User: An arginine on a helix of bacterial 4-carboxymuconolactone decarboxylase offers a binder both a positive charge and a long side chain to lean on. How does this minibinder meet it?

Target: MSNDRYKAGLKIRREVVGAKQVDAWLGEEDPFTAPLEEIITEFGWGTIWSRPGLTRQTRSLLTIVLLAAQNRQDELEVHLTNAINNGCSREEIREALLHTAAYCGLPTARSSIKLAAKVLANKSSDSK

Starting binder: NAQKKWIEYLKTLSIPELRDDIQSKEDQIAKLEERKAENLEKAKSKKEAKQIISDADNAIADVQEELDDIKEQLRIKIAEQ

Predicted starting complex, target first:
């Protein structure tokens, strides 16, 4: 049962984040951090993100709002990229982060929107 | 190296698992195309529309590349039966 949740979680994680990025991380995994990564995959992805009640786009917007509210800038940067790749619009991301101003204060919203502007500008300059 | 790890992972999958992953990737592309259309309907400028197209097409291309890899691995596994 927990192995099945890990497998389901890894599939979802690869779909939301990108298989090549996830598999690069797994290939470079530090034994000290590996148990946490296993829990993240099984629980975060396999137990929560797997639930059918919200779309993946909605879950991405909720995730960036929660990370912004907690001032988790490193994780926020990753999930901003995931949100775009997952089909969220740049307008939706901006509006979700603006929403934090009403409940978490202007400094939280400002820091998060500045990070989002930087991350999204980098994607625009991608020369693919 | 990352590509090698991805291919190594795909080699561990059974034929039913590969077929399931193909369906999931096709569903993912379909959702991205649906979201692209929805976001374009709301676009307020040509600049915004171009950005929506670029973001969506890049995301779809990444998923399509992964899908192609899964399909090739399925072909290989079937040939090995």
């Amino acid at each position: 049962m927990s192995n099945d949740r890990y497998k389901a979680g890894l599939k979802i994680r690869r779909e939301v984040v990108g298989a090549k990025q996830v598999d690069a991380w797994l290939g470079e995994e530090d034994p000290f951090t590996a148990p946490l990564e296993e829990i993240i995959t099984e629980f975060g992805w396999g137990t929560i993100w797997s639930r059918p009640g919200l779309t993946r786009q909605t879950r991405s917007l909720l995730t960036i709002v929660l990370l912004a509210a907690q001032n988790r800038q490193d994780e926020l940067e990753v999930h901003l990229t995931n949100a775009i790749n997952n089909g969220c619009s740049r307008e939706e991301i901006r509006e979700a982060l603006l929403h934090t101003a009403a409940y978490c204060g202007l400094p939280t919203a400002r820091s998060s929107i500045k990070l989002a502007a930087k991350v999204l500008a980098n994607k625009s300059s991608d020369s693919k | 190296n990352a590509q090698k790890k991805w291919i190594e992972y795909l080699k561990t999958l059974s034929i039913p698992e590969l077929r399931d992953d193909i369906q999931s990737k096709e569903d993912q592309i379909a959702k991205l195309e649906e979201r692209k259309a929805e976001n374009l309907e709301k676009a307020k400028s040509k600049k915004e529309a171009k950005q929506i197209i670029s973001d969506a097409d890049n995301a779809i291309a990444d998923v399509q590349e992964e899908l192609d890899d899964i399909k090739e691995q399925l072909r290989i596994k079937i040939a090995e039966q």

Reply: That is the target's Arg14, and the binder's first helix rests Trp6 and Tyr9 against it. The second and third helices reach the target's Lys11, Glu15 and Lys20, and a stretch from Ile84 to Glu92 that includes a short loop. All structures and outcomes here are computed, and no experiment supports them.

User: What happens with proline in place of Leu32 and asparagine in place of Arg35, in the binder's second helix? Leu32 lies against target Asn86, while Arg35 hydrogen-bonds to the backbone of target Gly87 and pairs with Glu92.

Reply: The variant scores far below the start, with no reliable placement on the target. Proline probably disrupts the helix, and asparagine lacks arginine's reach and charge. Either could be responsible.

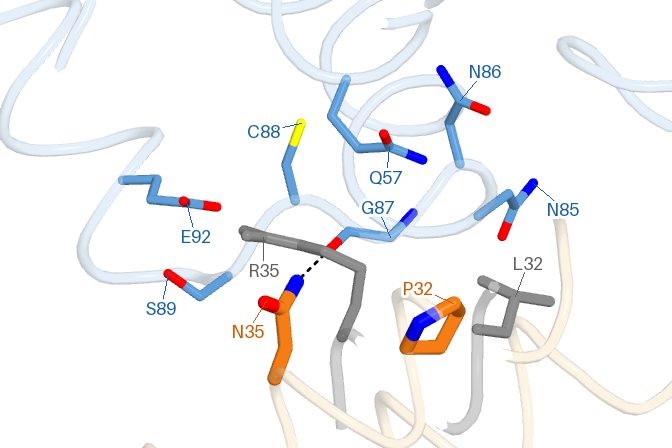
Asparagine in place of Arg35 and proline in place of Leu32 near target Asn86, Gly87 and Glu92, with old side chains gray, new ones orange and target residues blue. Throughout, dashed lines are the polar contacts of just the one model drawn; the discussion ignores those that don't recur across predictions.

User: And phenylalanine in place of Ala2, with arginine in place of Gln28? Ala2 touches target Ala24, and Gln28 hydrogen-bonds to the backbone of target Glu15.

Reply: This is predicted to bind far more weakly than the start, and its position is uncertain. Both side chains grow, so crowding is plausible.

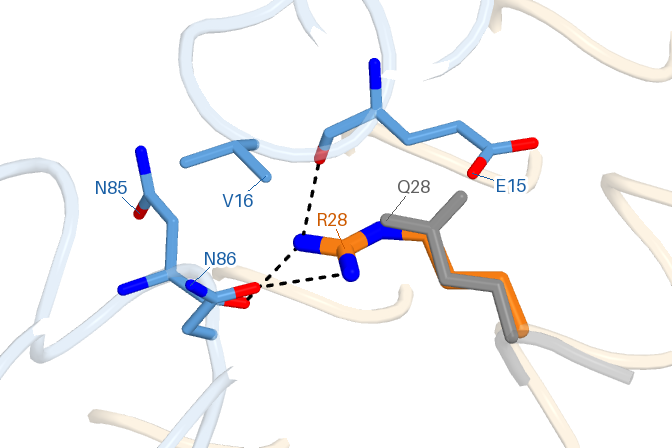
Arginine in place of Gln28, near target Glu15, Val16, Asn85 and Asn86.

User: What about glutamate in place of both Tyr9 and Ala59, and phenylalanine in place of both Glu65 and Asp69? The first three meet target Arg14, Asn85 and Lys20 respectively; Asp69 has no steady partner.

Reply: It also scores far below the start, and no dependable complex emerges. Giving up aromatic packing and a salt bridge together may be too costly.

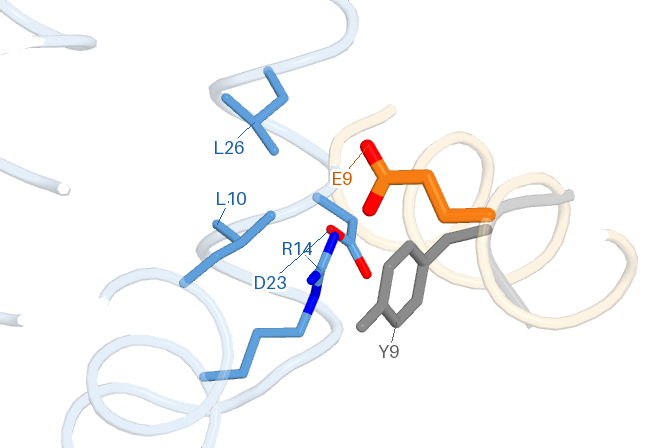
Glutamate in place of Tyr9, overlaid on the earlier design's pose, near target Leu10 and Arg14.

User: Consider glutamate in place of Trp6, alanine in place of Ser54 and asparagine in place of Asp62. Trp6 rests on target Arg14 and Ala19; the others, in the third helix, make no lasting contact.

Reply: This scores above the start and becomes the incumbent, the design to build on and compare against. Glu6 only grazes the target, Ala54 and Asn62 have no steady partners, and binder Ala2 leaves target Ala24. The contacts do not explain the gain.

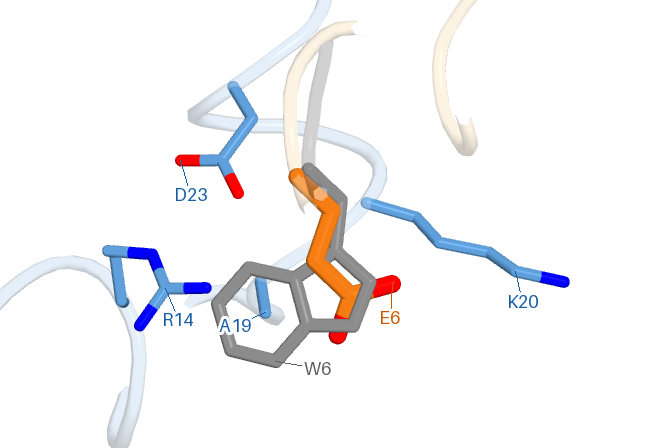
Glutamate in place of Trp6, near target Arg14, Ala19, Lys20 and Asp23.

User: How about glutamine in place of Glu6, aspartate in place of Tyr9 and asparagine in place of Gln28? Glu6 makes little contact, Tyr9 covers target Leu10 and Arg14, and Gln28 holds the backbone of target Glu15.

Reply: The variant scores far below the incumbent and cannot be placed reliably. The shorter side chains at 9 and 28 may fail to reach their partners.

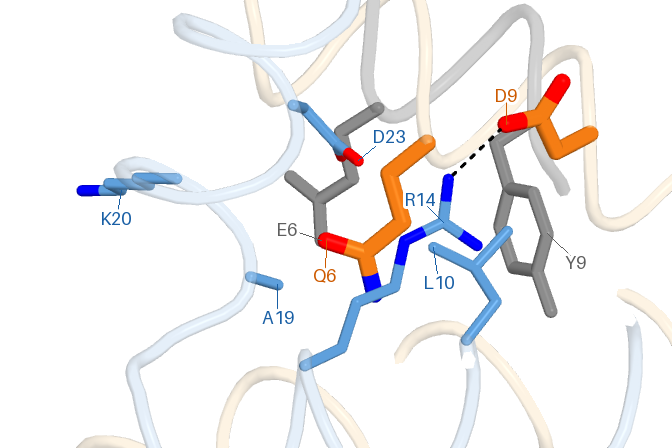
Glutamine in place of Glu6 and aspartate in place of Tyr9, near target Leu10, Arg14 and Asp23.

User: In the third helix, what of serine in place of Ala59 and glutamine in place of Glu66? Ala59 sits against target Asn85, and Glu66 hydrogen-bonds to the backbone of target Ala19.

Reply: The design is predicted to bind more weakly. Ser59 merely brushes target Ile84 and Asn85, and Gln66 touches Ala19 without the hydrogen bond. These losses seem to outweigh a new bond from binder Asn39 to target Gly87.

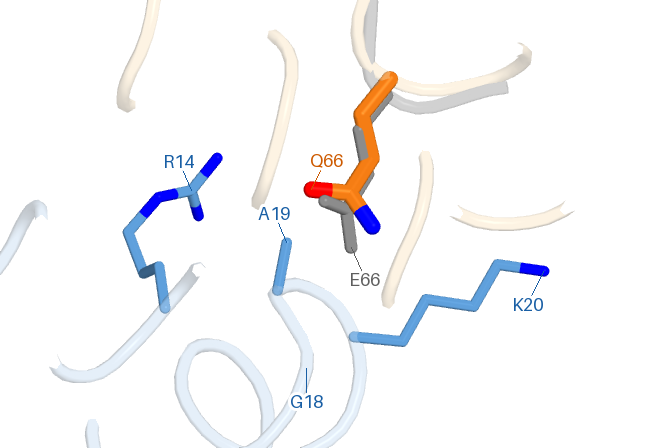
Glutamine in place of Glu66, near target Arg14, Ala19 and Lys20.

User: And arginine in place of Lys31, with glutamine in place of Arg35? Lys31 skims target Gln57, while Arg35 engages target Gln57, Gly87 and Glu92.

Reply: That scores far below the incumbent, without a trustworthy pose. Neutral glutamine cannot keep the salt bridge to Glu92, a likely cause, though the replacement at 31 may contribute.

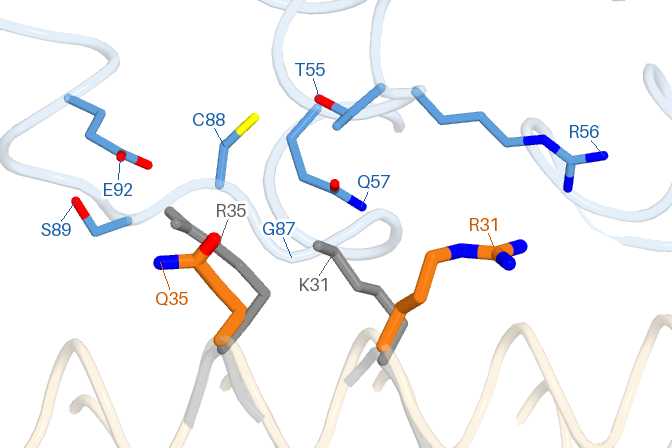
Glutamine in place of Arg35 and arginine in place of Lys31, overlaid on the earlier design's pose, near target Gln57, Gly87 and Glu92.

User: Take isoleucine in place of Lys5, threonine in place of Lys31, histidine in place of Asn39 and aspartate in place of Glu48. On the target, Lys5 meets Asp23 and Gly27, Lys31 skims Gln57, Asn39 grazes Gly87 and Ser89, and Glu48 sits near the similarly charged Glu91.

Reply: This is predicted to bind more tightly, and all four replacements carry forward. Ile5 adds target Leu26, His39 bonds to the Gly87 backbone and leans on Ser89, and binder Ala2 regains target Ala24. Thr31 still skims Gln57, while Asp48 stays clear of Glu91. Better packing and less repulsion may both help.

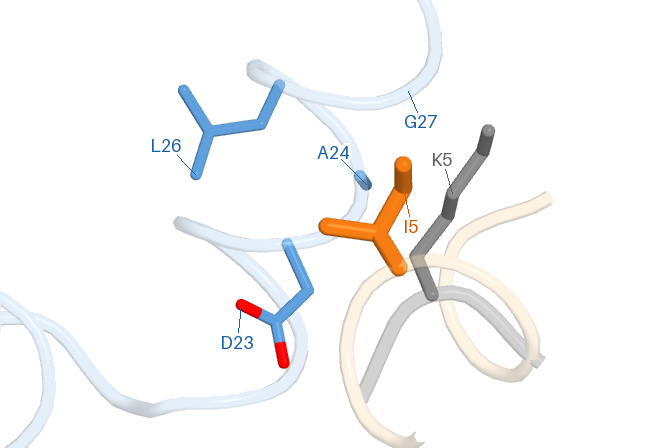
Isoleucine in place of Lys5, near target Asp23, Leu26 and Gly27.

User: What about arginine in place of Lys25 and alanine in place of Val63? Lys25, in the second helix, lightly touches target Arg14 and Glu15; Val63 has no steady contact.

Reply: The variant scores above the incumbent and succeeds it. Arg25 lies along Glu15, though near the positive Arg14, and Ala63 remains without a partner. Binder Glu66 gains a salt bridge to Arg14, and binder Ser24 shifts its hydrogen bond from target Lys11 to Glu15. These gains may outweigh the binder's loss of Gln28 packing and the His39 hydrogen bond.

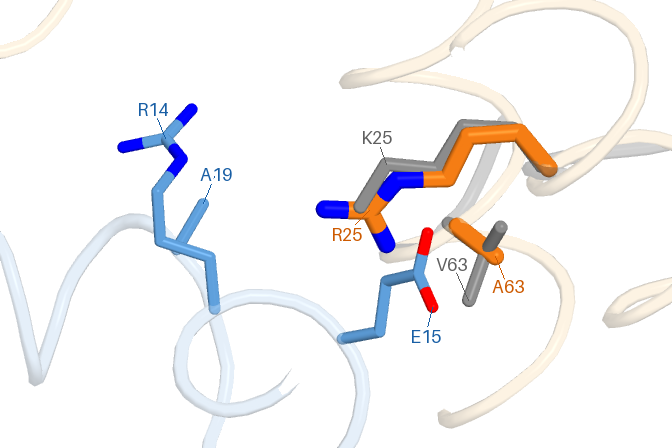
Arginine in place of Lys25 and alanine in place of Val63, with target Arg14, Glu15 and Ala19.

User: How does arginine in place of Leu13 fare alongside asparagine in place of Asp55? Leu13, in a loop, brushes target Lys7; Asp55 rests on target Ile84 and pairs with Arg90.

Reply: Together they score below the incumbent. Asn55 keeps the packing but loses the salt bridge, and Arg13 brings positive charge near target Lys7 and Lys11. Both changes look electrostatically unfavorable.

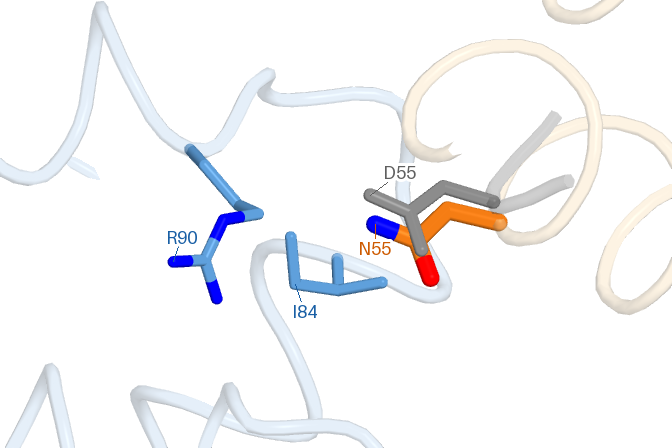
Asparagine in place of Asp55, near target Ile84 and Arg90.

User: Consider phenylalanine in place of Glu6, histidine in place of Tyr9, glutamate in place of Asp55 and glutamine in place of Glu66. On the target, Glu6 neighbors Asp23, Tyr9 covers Leu10 and Arg14, Asp55 pairs with Arg90, and Glu66 with Arg14.

Reply: This variant is predicted to bind far more weakly. Phe6 lies against target Arg14 and Ala19, His9 hydrogen-bonds to Arg14 but leaves Leu10, and Glu55 keeps its partners. Gln66 loses the salt bridge, which may matter, but the contacts do not fully explain so large a drop.

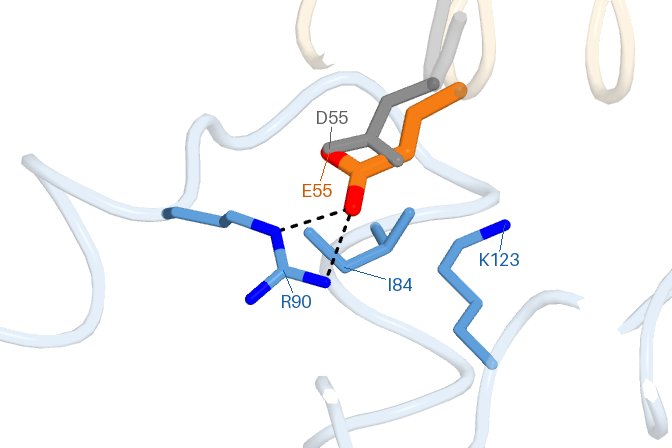
Glutamate in place of Asp55, near target Ile84, Arg90 and Lys123.

User: Along the second helix, what of tyrosine in place of Arg25, leucine in place of Gln28, serine in place of Thr31 and glutamine in place of His39? The first two contact target Glu15, Thr31 skims target Gln57, and His39 leans on target Ser89.

Reply: It scores about level with the incumbent, which stays. Tyr25 and Leu28 both lie against Glu15, Ser31 changes little, and Gln39 adds a bond to the backbone of target Gly87, perhaps offsetting the one lost at 28.

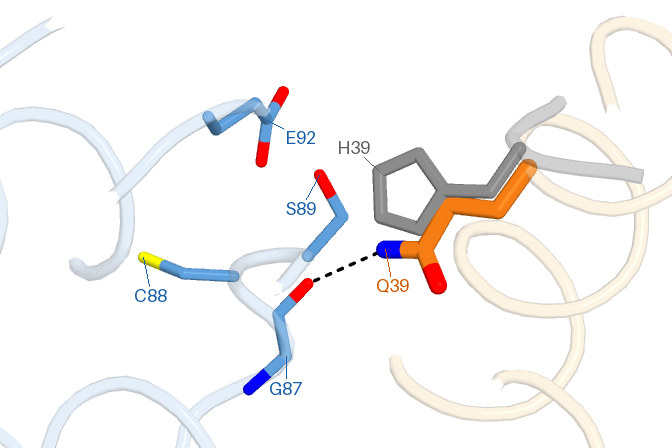
Glutamine in place of His39, near target Gly87, Ser89 and Glu92.

User: And methionine in place of Leu13, glutamate in place of Asp55 and arginine in place of Glu66? Leu13 brushes target Lys7, and the two acids pair with target Arg90 and Arg14 respectively.

Reply: That combination scores far below the incumbent, with no dependable placement. Arg66 would put a positive charge beside Arg14, making it the likeliest cause, although its effect is not isolated.

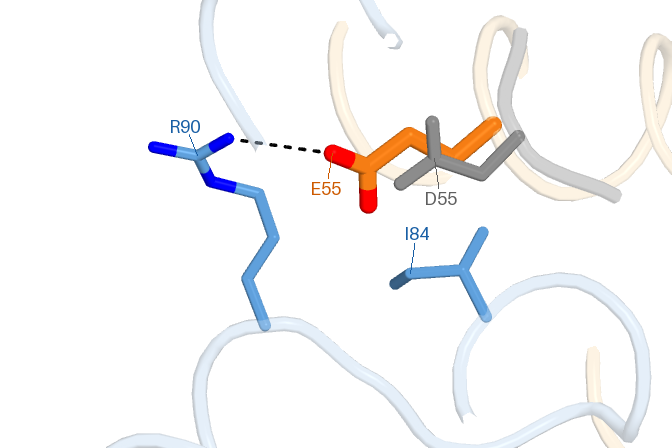
Glutamate in place of Asp55, beside target Ile84 and Arg90.

User: What follows from threonine in place of Leu32 and tyrosine in place of Asn62? Both old residues graze target Asn85, and Leu32 also skims Asn86 and Gly87.

Reply: The design is predicted to bind far more weakly. Thr32 has no steady contact, while Tyr62 reaches target Gly18 and Lys20, bonding to the latter's backbone. Binder Glu66 trades its salt bridge with target Arg14 for a backbone bond to Ala19, so the bulky ring may disturb its neighbors. Threonine also suits helices less well than leucine.

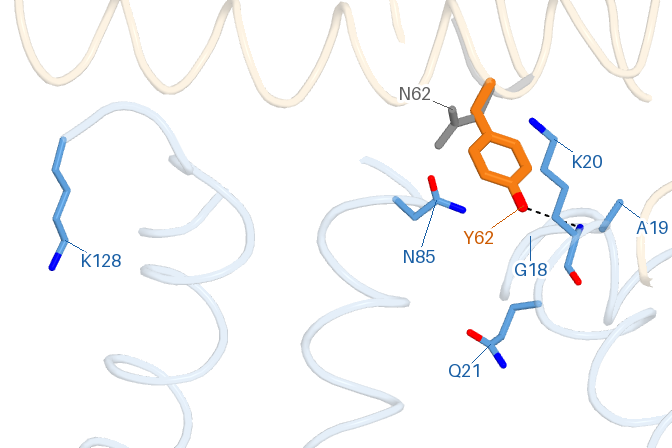
Tyrosine in place of Asn62, near target Gly18, Lys20 and Asn85.

User: How about lysine in place of Ile5 and tyrosine in place of Arg25? Ile5 covers target Asp23, Leu26 and Gly27, and Arg25 lies along target Glu15.

Reply: Predicted binding is essentially unchanged, and the incumbent remains. Both new side chains keep those packing partners, suggesting that these positions need reach more than a particular charge.

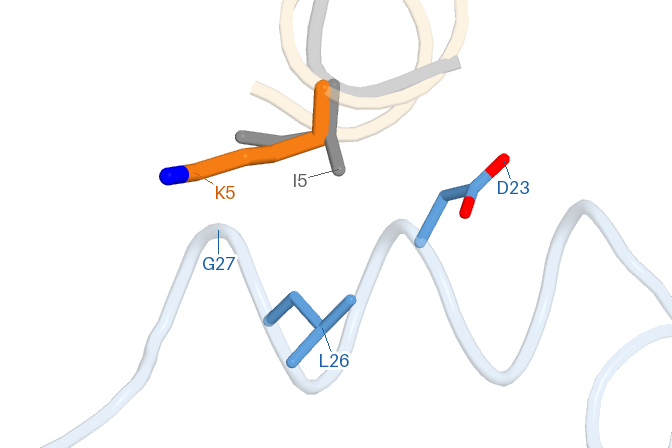
Lysine in place of Ile5, near target Asp23, Leu26 and Gly27.

User: Take valine in place of Ile5, aspartate in place of Glu6 and lysine in place of Arg35. Ile5 covers that same patch, Glu6 neighbors target Asp23, and Arg35 engages target Gln57, Gly87 and Glu92.

Reply: Conservative as they are, these score below the incumbent. Val5 keeps only Asp23 and Lys35 only Gln57, although Asp6 gains a salt bridge to target Arg14. Positive charge alone seems insufficient at 35, where arginine's branched tip can hold two partners.

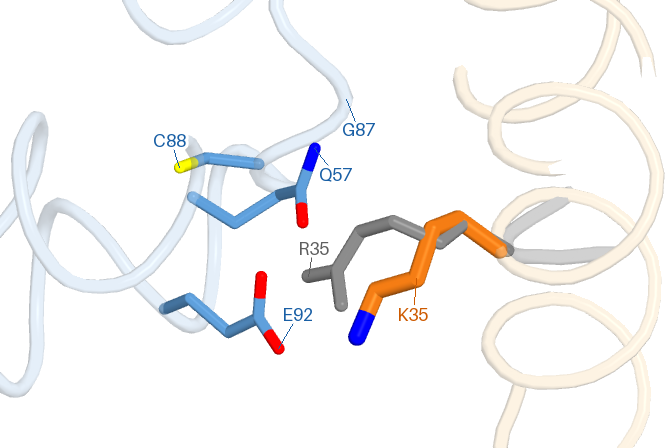
Lysine in place of Arg35, near target Gln57, Gly87 and Glu92.

User: What about lysine in place of Ile5, with aspartate in place of Thr31, Asn62 and Glu66? On the target, Ile5 covers Asp23, Leu26 and Gly27, Thr31 skims Gln57, Asn62 grazes Asn85, and Glu66 pairs with Arg14.

Reply: This is predicted to bind more weakly. Asp31 gains a hydrogen bond to Gln57, but Lys5 keeps only Gly27, and Asp62 has no steady partner. Asp66 appears too short to reach Arg14, which probably contributes.

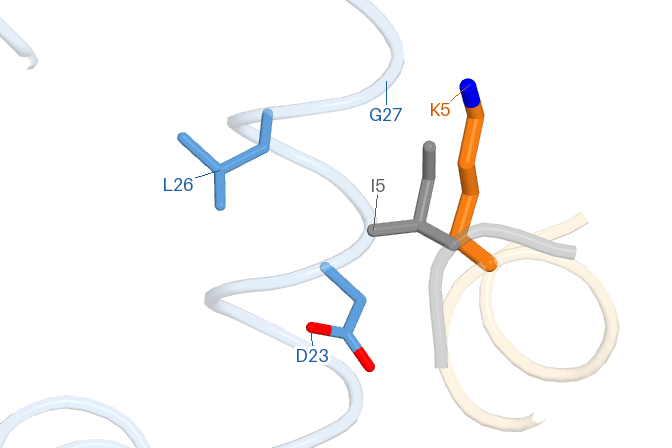
Lysine in place of Ile5, beside target Asp23, Leu26 and Gly27.

User: And valine in place of Glu17, with methionine in place of Gln28? Glu17, in the second helix, pairs with target Lys7, and Gln28 bonds to the backbone of target Glu15.

Reply: The variant scores far below the incumbent. Val17 loses Lys7, and Met28 touches Glu15 without bonding. Binder Glu6 takes over target Arg14 from Glu66, and binder Arg25 pairs with Glu15. Since an earlier variant tolerates leucine at 28, the lost Lys7 salt bridge is the likelier cause.

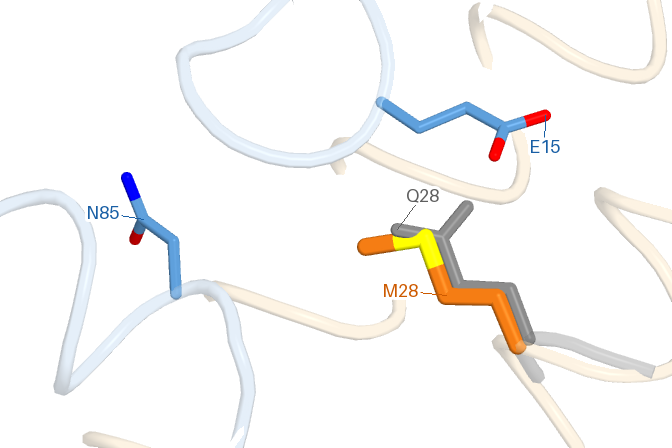
Methionine in place of Gln28, near target Glu15 and Asn85.

User: Which design is best overall?

Reply: The incumbent, which is predicted to bind far more tightly than the start, with a confidently modelled interface. Its replacements give it Ile5, Glu6, Arg25, Thr31, His39, Asp48, Ala54, Asn62 and Ala63.

Final binder: NAQKIEIEYLKTLSIPELRDDIQSREDQIATLEERKAEHLEKAKSKKDAKQIIADADNAIANAQEELDDIKEQLRIKIAEQ

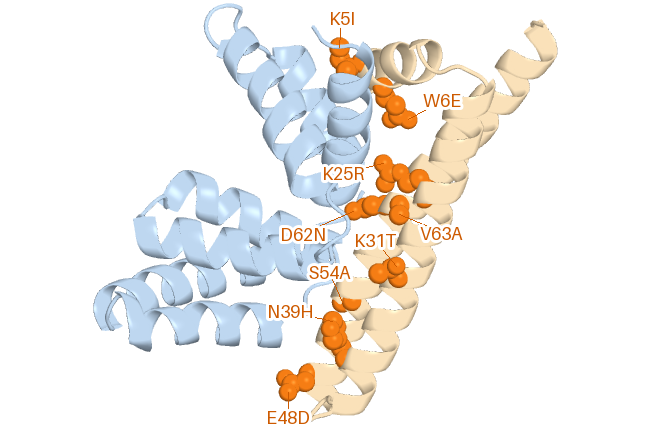
The whole final complex, with the target pale blue, the binder pale orange and side chains that differ from the start as orange spheres.

User: What does this target want from a binder?

Reply: The predictions favor acids facing the target's positive residues: binder Glu17 at Lys7, Asp20 at Lys11, Asp55 at Arg90, Glu65 at Lys20 and Glu66, with its full length, at Arg14. They also favor arginine at binder position 35, spanning the target's Gly87 backbone and Glu92. Replacements come in groups here, so each preference is an inference.

For packing, they favor isoleucine or a long side chain at 5, tyrosine at 9 over target Leu10 and Arg14, and alanine at 59 against target Asn85. Binder position 25 accepts arginine or tyrosine, and 39 histidine or glutamine. The predictions argue against neutralizing or reversing the paired acids at 17, 55 and 66, shortening Arg35 or Glu66, adding positive charge at 13, and putting a bulky ring at 62 or a poor helix former at 32.